# Nanobody design against a Haloferax DUF7344 protein

The target is a DUF7344 domain-containing protein from Haloferax.

Target sequence: MVAAAPPRLDEAFDALGNVHRRRLLMGLRRRRRARLDAATRDAAGGGGRDRDRLKVELFHVHLPKLADAGFVEWNRRRGSVACGPRFDEIEPLLRFLDEDAGELSAGGCD

Starting nanobody (VHH), numbered sequentially along the chain: EVQLVESGGGVVQPGGSLRLSCVASRIIVSSSSMAWYRQTPGNQRDWLATILSNGNLIYADSVKGRFTVSRDNAKNTVYLQMNSLRPEDTALYYCRDNKRNYWGQGTLVTVSS

Predicted structure:
């Protein structure tokens, strides 16, 4: 079995530098694929009231950016998104961020 | 066979205004989500604004307050009204329906003194 190559740090930070992209990618870690409406729900984190704006931004800005980087496969016509060929490069960072979220909230004193 | 034809570009001084048109064939703009993009040489196309099929208008932050999208269903046309134009707005402007992978020839806007 071939281990996934580690992500290039700058490219990974660029992808993860937006809360909606982080939430979308974490959702894909679980789902592997999603329709745009489900990806929008993941990106919103359960509380956004401006879902139309977020959906339009995902469609025109965030999903094309992630697809150009190879982290997702974005099918504009079907409105579907899946893990891309380079998703394994960013998945360890997503796992790390997910596992440590509570510790970061505690302020790191422990 | 879907065709989108942009027009209305030209040369304008900074602070000026232009209105772009996008005439569609083989689709109905009132039942489609339509978007405007622009492109400068050597760069990817940037999304500017979307009019959703339900009429909701969403703008990129870079143009909010200066650009307005509208449509005329009888003419099957989408418009982009551009006000307070700046030299950085110089670009080739495209309209696009969200489901089709069509790019027309675009219409050139040049903002220069």
């Amino acid at each position: 079995m071939v281990a996934a190559a580690p992500p290039r740090l700058d490219e990974a930070f660029d992808a993860l530098g937006n809360v909606h992209r982080r939430r979308l990618l974490m959702g894909l870690r679980r789902r592997r694929r999603a329709r745009l409406d489900a990806a929008t729900r993941d990106a919103a984190g359960g509380g956004g009231r401006d879902r139309d704006r977020l959906k339009v931004e995902l469609f025109h800005v965030h999903l094309p950016k992630l697809a150009d980087a190879g982290f997702v496969e974005w099918n504009r016509r079907r409105g579907s998104v899946a893990c891309g060929p380079r998703f394994d490069e960013i998945e360890p960072l997503l796992r790390f961020l997910d596992e440590d979220a509570g510790e970061l909230s505690a302020g790191g004193c422990d | 066979e879907v065709q989108l034809v942009e027009s209305g570009g030209g040369v304008v001084q900074p602070g000026g205004s232009l209105r772009l048109s996008c005439v569609a064939s083989r689709i109905i703009v009132s039942s489609s989500s339509m978007a405007w993009y622009r492109q400068t040489p050597g760069n990817q196309r940037d999304w500017l604004a979307t009019i959703l099929s339900n009429g909701n208008l969403i703008y990129a932050d870079s143009v909010k307050g200066r650009f307005t999208v509208s449509r005329d269903n009888a003419k099957n046309t989408v418009y982009l009204q551009m006000n307070s134009l700046r030299p950085e707005d110089t670009a080739l402007y495209y309209c696009r329906d969200n489901k089709r992978n069509y790019w027309g020839q675009g219409t050139l806007v040049t903002v220069s003194s």

All structures and binding outcomes here are predictions, with no measurements behind them.

Mutant 1. N98G ranks about level with the starting design, which remains the reference. In the binder's CDR3, N98 rests against target F59 and makes a backbone hydrogen bond with target R76. Glycine has no side chain and only grazes these residues. The contacts do not explain why losing them costs so little.

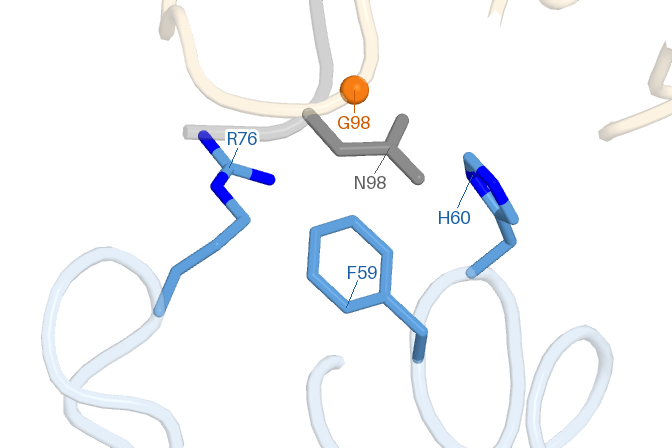
Binder change N98G near target F59, H60 and R76, with the old side chain in gray, the new one in orange and target residues in blue. In every panel, a dashed line is a polar contact in that particular model; the description keeps to bonds found in a majority of the models.

Mutant 2. N56R comes out ahead in the prediction and becomes the reference. Binder N56, in CDR2, forms a hydrogen bond with target D52, whereas arginine forms salt bridges with both D50 and D52. The gain probably comes from placing a long, positively charged side chain against this acidic patch.

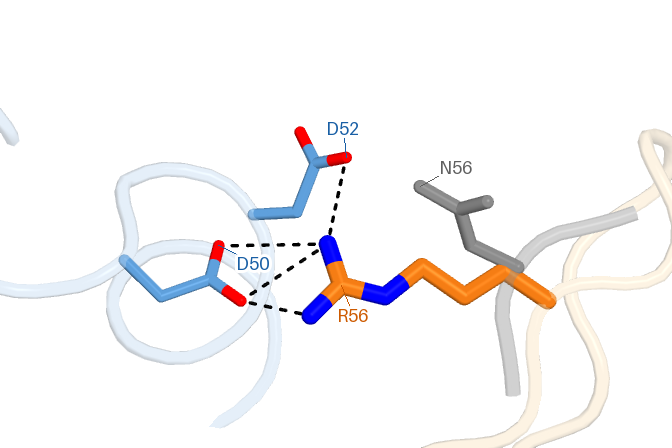
Binder change N56R beside target D50 and D52.

Mutant 3. R96F leaves predicted binding essentially unchanged and is not kept. Binder R96, in CDR3, lies against target R76, bringing like charges together. Phenylalanine removes that pairing and fits against target F59, H60 and R76. The exchange looks chemically favorable, so the contacts alone do not account for the flat result.

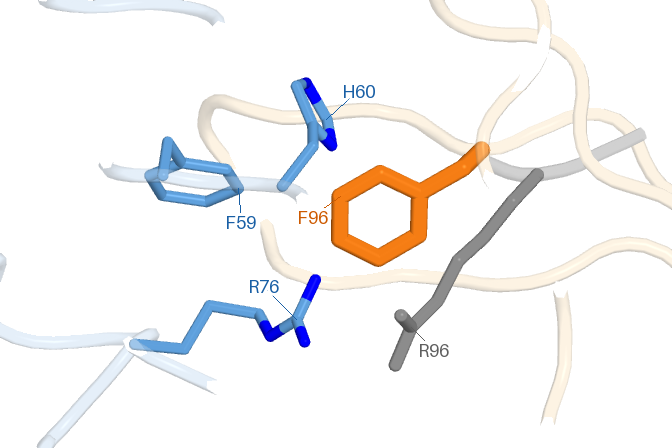
Binder change R96F with target F59, H60 and R76.

Mutant 4. R56K+N98Q ranks lower than the reference, and the pair is set aside. In CDR2, K56 retains the salt bridges to target D50 and D52 and also leans on D52. In CDR3, Q98 touches target F59 and hydrogen-bonds to H60, just as N98 does in the current reference. No lost contact explains the drop. Lysine may engage the aspartates less well than arginine's broad guanidinium group, but this mutant cannot separate the two changes.

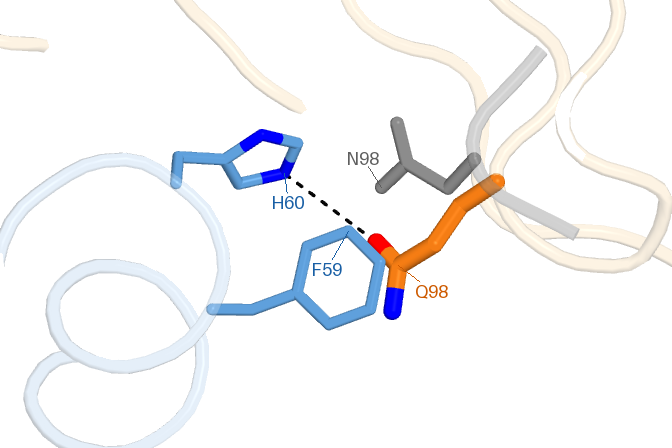
Binder change N98Q next to target F59 and H60.

Mutant 5. With T50Y, the modelled interface deteriorates sharply, so threonine stays. Binder T50, in CDR2, sits against target V56 and hydrogen-bonds to H60, both on a helical surface. The mutant cannot be placed reliably on the target, leaving its contacts unknown. A likely reason is that the tyrosine ring needs more room than this closely fitted site offers.

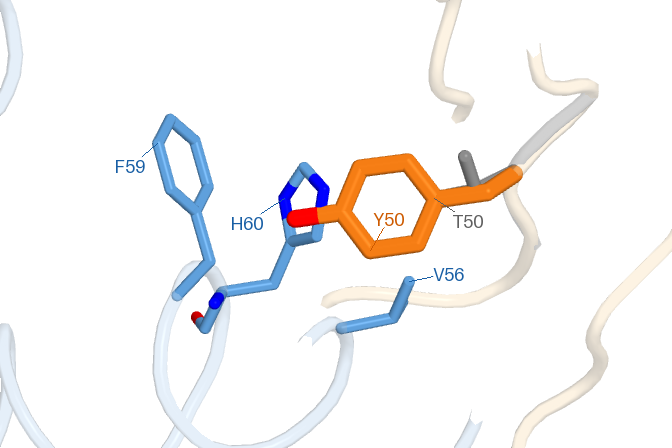
Binder change T50Y overlaid on the reference pose, with target V56, F59 and H60.

Mutant 6. K99D makes no appreciable difference to the ranking, and the reference stands. Binder K99, in CDR3, only brushes target R77. Aspartate could in principle pair with that arginine, but it finds no lasting contact with the target. Nearby, binder R96 picks up contact with target F59, without an evident net benefit.

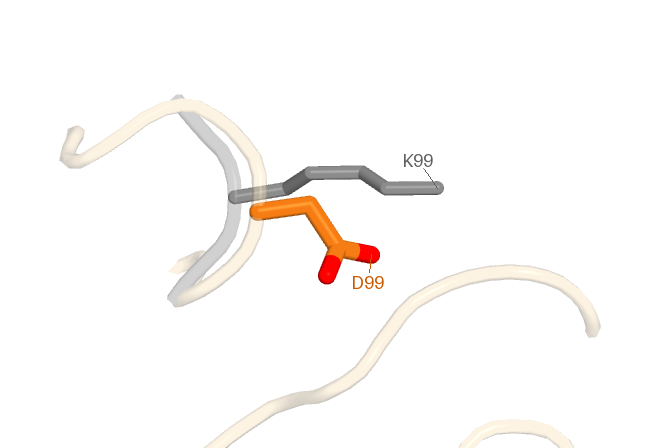
Binder change K99D, with no target residue near enough to be drawn.

Mutant 7. K99R also ties with the reference and is not carried forward. Where lysine skims target R77, arginine skims R76 and R77. Since positive and negative side chains fare alike, binder position 99 appears to lie at the margin of the interface.

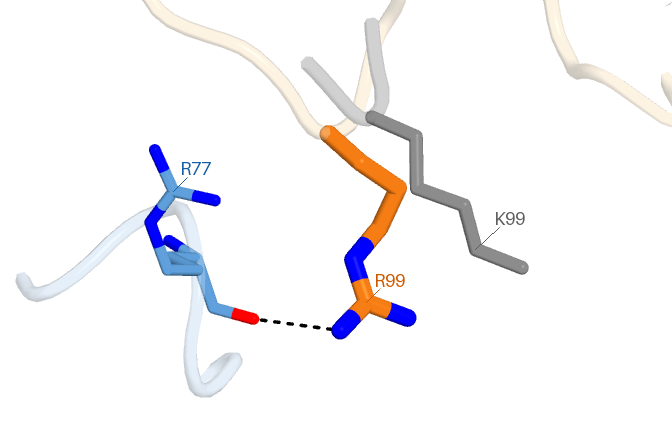
Binder change K99R near target R77.

Mutant 8. Predicted binding is much weaker with R56G, and arginine is retained. The salt bridges to target D50 and D52 disappear, G56 makes only glancing contact with target R53, and the nanobody shifts. In the new pose, binder L52 meets target R53, binder L57 makes a backbone hydrogen bond with that same arginine, and binder I58 reaches target E57. Meanwhile, binder Y37 and T50 lose their hydrogen bonds to target H60, and binder W47 loses contact with target V56. This suggests that the side chain at position 56 helps hold the wider interface in register.

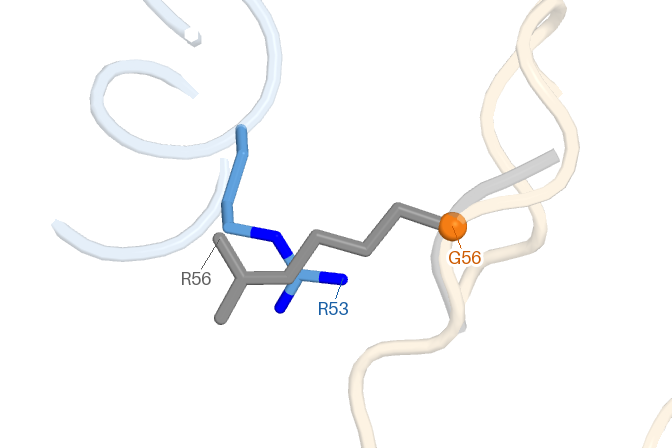
Binder change R56G near target R53, with the earlier binder overlaid on the new pose.

Mutant 9. R56H falls far behind in the prediction and is discarded. The reference bridges to target D50 and D52 through R56, while the mutant yields no dependable binding geometry. Histidine is shorter and mostly uncharged at neutral pH, so it probably cannot replace those interactions. Charge may not be the whole explanation, because the starting design docks with a neutral asparagine here.

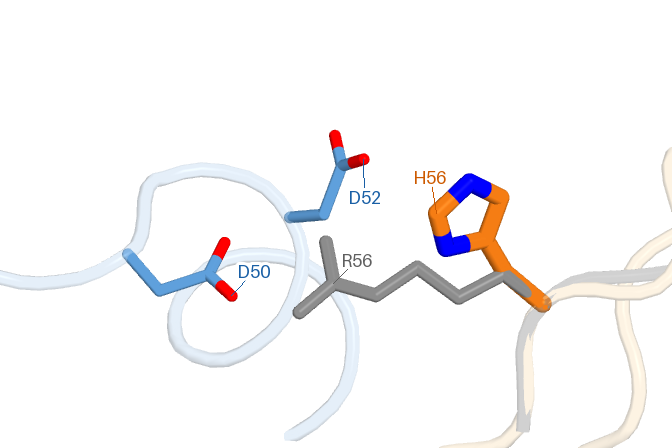
Binder change R56H superimposed on the reference pose, with target D50 and D52.

Mutant 10. I58N ranks far lower, leaving the reference as it is. Binder I58, in CDR2, nestles against target D52, R53 and V56. With asparagine, the prediction does not settle on a trustworthy complex. Isoleucine presumably covers the valine and the nonpolar portions of the charged side chains, a role poorly suited to a polar amide.

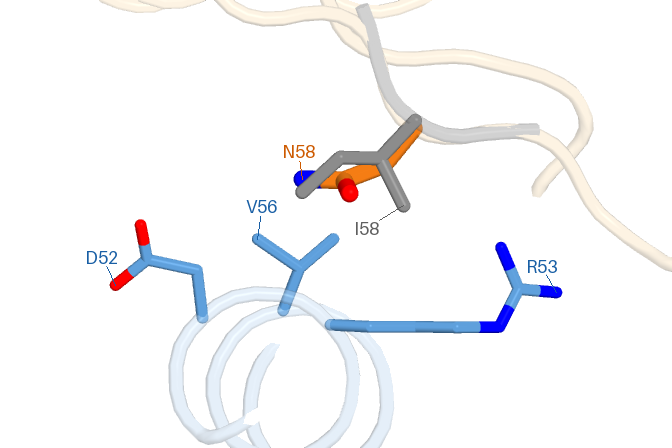
Binder change I58N placed on the reference pose, with target D52, R53 and V56.

Mutant 11. R96F+N101L improves the modelled interface, and both CDR3 changes join N56R in the reference. Binder F96 rests on target H60, and the like-charge contact between the former R96 and target R76 is gone. Binder N101 scarcely reaches target R76, whereas L101 lies against both R76 and R77, plausibly along their hydrocarbon stems. R96F alone is neutral in mutant 3, so adding leucine makes the difference in this setting. Whether leucine would help without F96 is untested.

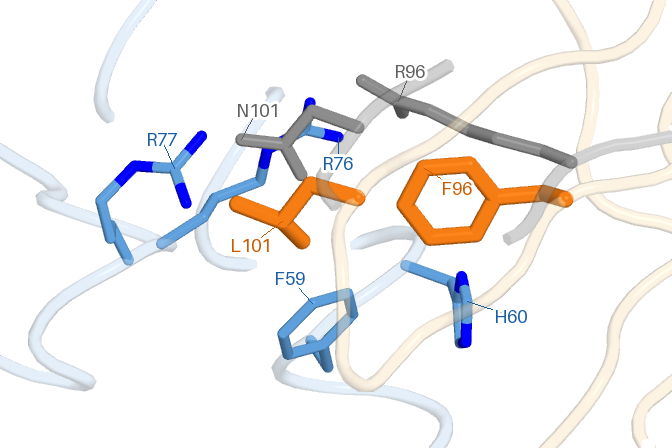
Binder changes R96F+N101L with target F59, H60, R76 and R77.

Mutant 12. I58M makes predicted binding far weaker and is dropped. The fit of binder I58 against target D52, R53 and V56 gives way to a complex too uncertain to interpret. Methionine is hydrophobic, but it is longer, unbranched and more flexible. Together with I58N, this suggests that the site depends on isoleucine's shape and that nonpolar character alone is insufficient.

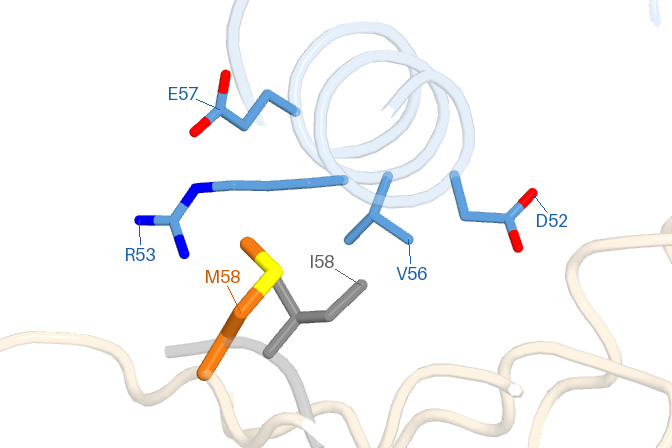
Binder change I58M with target D52, R53, V56 and E57.

Mutant 13. Y59H comes out even with the reference, which keeps tyrosine. Either residue at this CDR2 position makes a backbone hydrogen bond with target R53. A main-chain interaction need not depend on the side chain, which probably explains the tolerance.

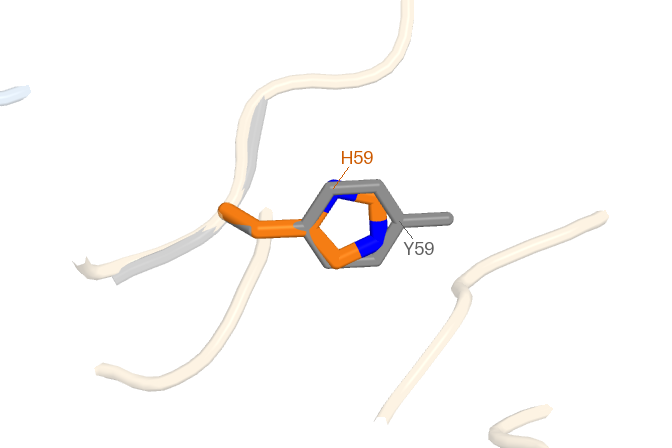
Binder change Y59H, with no target residue close enough to appear.

Mutant 14. T50M+L101E comes out far behind in the prediction, and neither change is adopted. In the reference, binder T50 contacts target V56 and binder L101 lies against target R76 and R77. The mutant has no reliable pose from which to read new contacts. Methionine may crowd position 50, as tyrosine seems to, and glutamate may forfeit leucine's packing, but this pair alone cannot show which matters more.

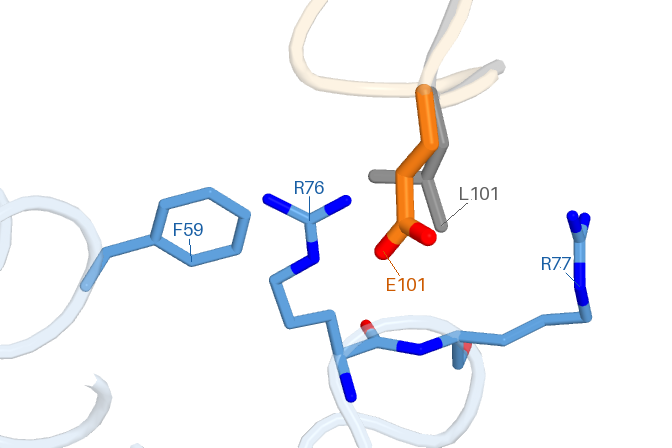
Binder change L101E, with the mutant overlaid on the reference pose beside target F59, R76 and R77.

Mutant 15. N98Q ranks higher and is added to the reference. Like asparagine, glutamine at this CDR3 position contacts target F59 and hydrogen-bonds to H60. The unchanged partners do not explain the gain, though an extra methylene may let the amide sit more comfortably. The result casts suspicion on R56K for the decline in mutant 4. However, that mutant lacks F96 and L101, so the effect of glutamine could also depend on its neighbors.

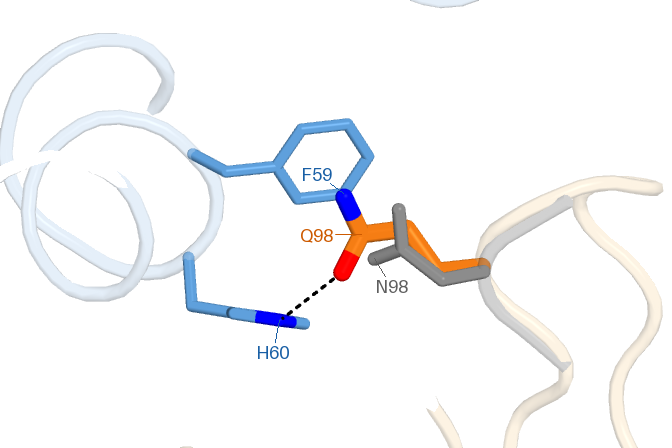
Binder change N98Q beside target F59 and H60.

Mutant 16. With L101E alone, predicted binding is weaker, and leucine stays. Binder E101 hydrogen-bonds to the backbone of target R77 but gives up leucine's packing against R76 and R77. No salt bridge appears despite the opposite charges, so the new bond seems a poor trade for the lost packing. The decline is smaller than in mutant 14, which points to T50M as a contributor there, although the two backgrounds differ at position 98.

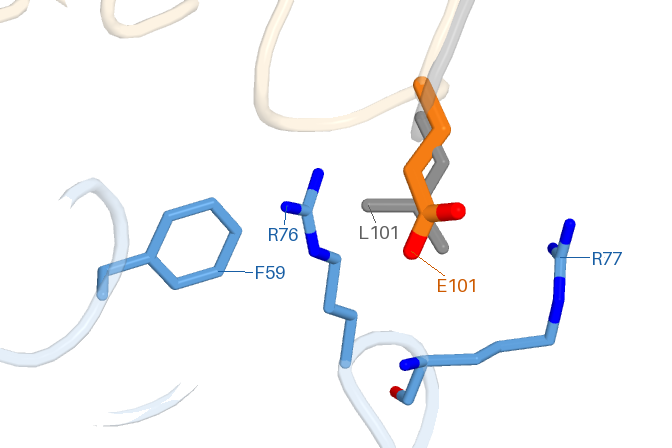
Binder change L101E near target F59, R76 and R77.

Mutant 17. N54F leaves the ranking about where it is and is not kept. Binder N54, in CDR2, has only marginal contact with target D52, and phenylalanine makes no consistent contact at all. The larger ring apparently has no target surface to cover from this position.

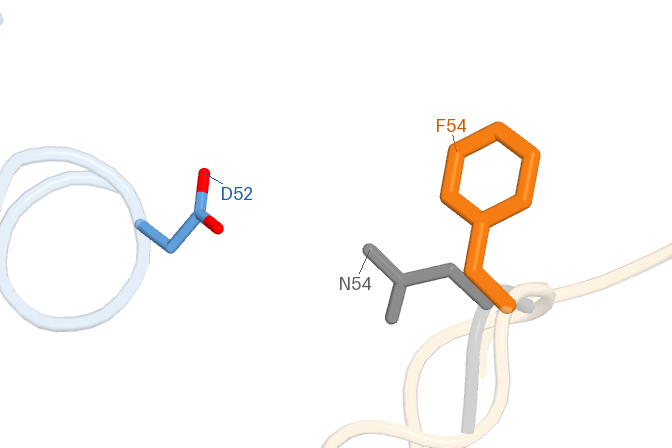
Binder change N54F near target D52.

The best design overall is mutant 15, which carries N56R+R96F+N98Q+N101L. It ranks far higher than the starting nanobody, and its interface is predicted with confidence.

Final sequence: EVQLVESGGGVVQPGGSLRLSCVASRIIVSSSSMAWYRQTPGNQRDWLATILSNGRLIYADSVKGRFTVSRDNAKNTVYLQMNSLRPEDTALYYCFDQKRLYWGQGTLVTVSS

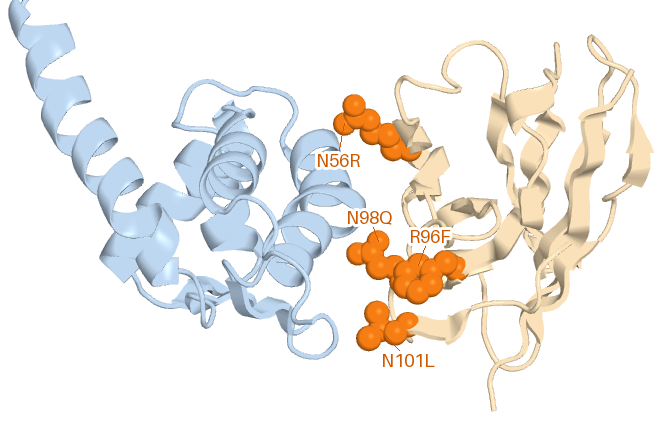
The whole final complex, with the target in pale blue, the binder in pale orange and side chains that differ from the start as orange spheres.

The predictions favor a binder that fits closely against the target's helical surface from D52 to V61. In CDR2, that means arginine at 56 to pair with target D50 and D52, branched isoleucine at 58 against target D52, R53 and V56, and compact threonine at 50 against target V56 and H60. Binder L52 adds contact with target D52, and position 59 supplies a backbone hydrogen bond with target R53. The framework also takes part, although no mutant tests it: binder Y37 engages target H60, binder W47 covers target V56, H60 and V61, binder Q44 hydrogen-bonds to target D68, and binder D61 forms a salt bridge with target R53.

In CDR3, the predictions favor phenylalanine at 96 against target F59 and H60 in combination with leucine at 101 against target R76 and R77. In that setting, glutamine is preferred to asparagine at 98. The changes tried at binder positions 54, 59 and 99 make little difference. The predictions argue against bulky side chains at 50, glycine or histidine at 56 (and possibly lysine), asparagine or methionine at 58, and glutamate at 101, where nonpolar packing appears to suit the target's arginines better than an opposite charge.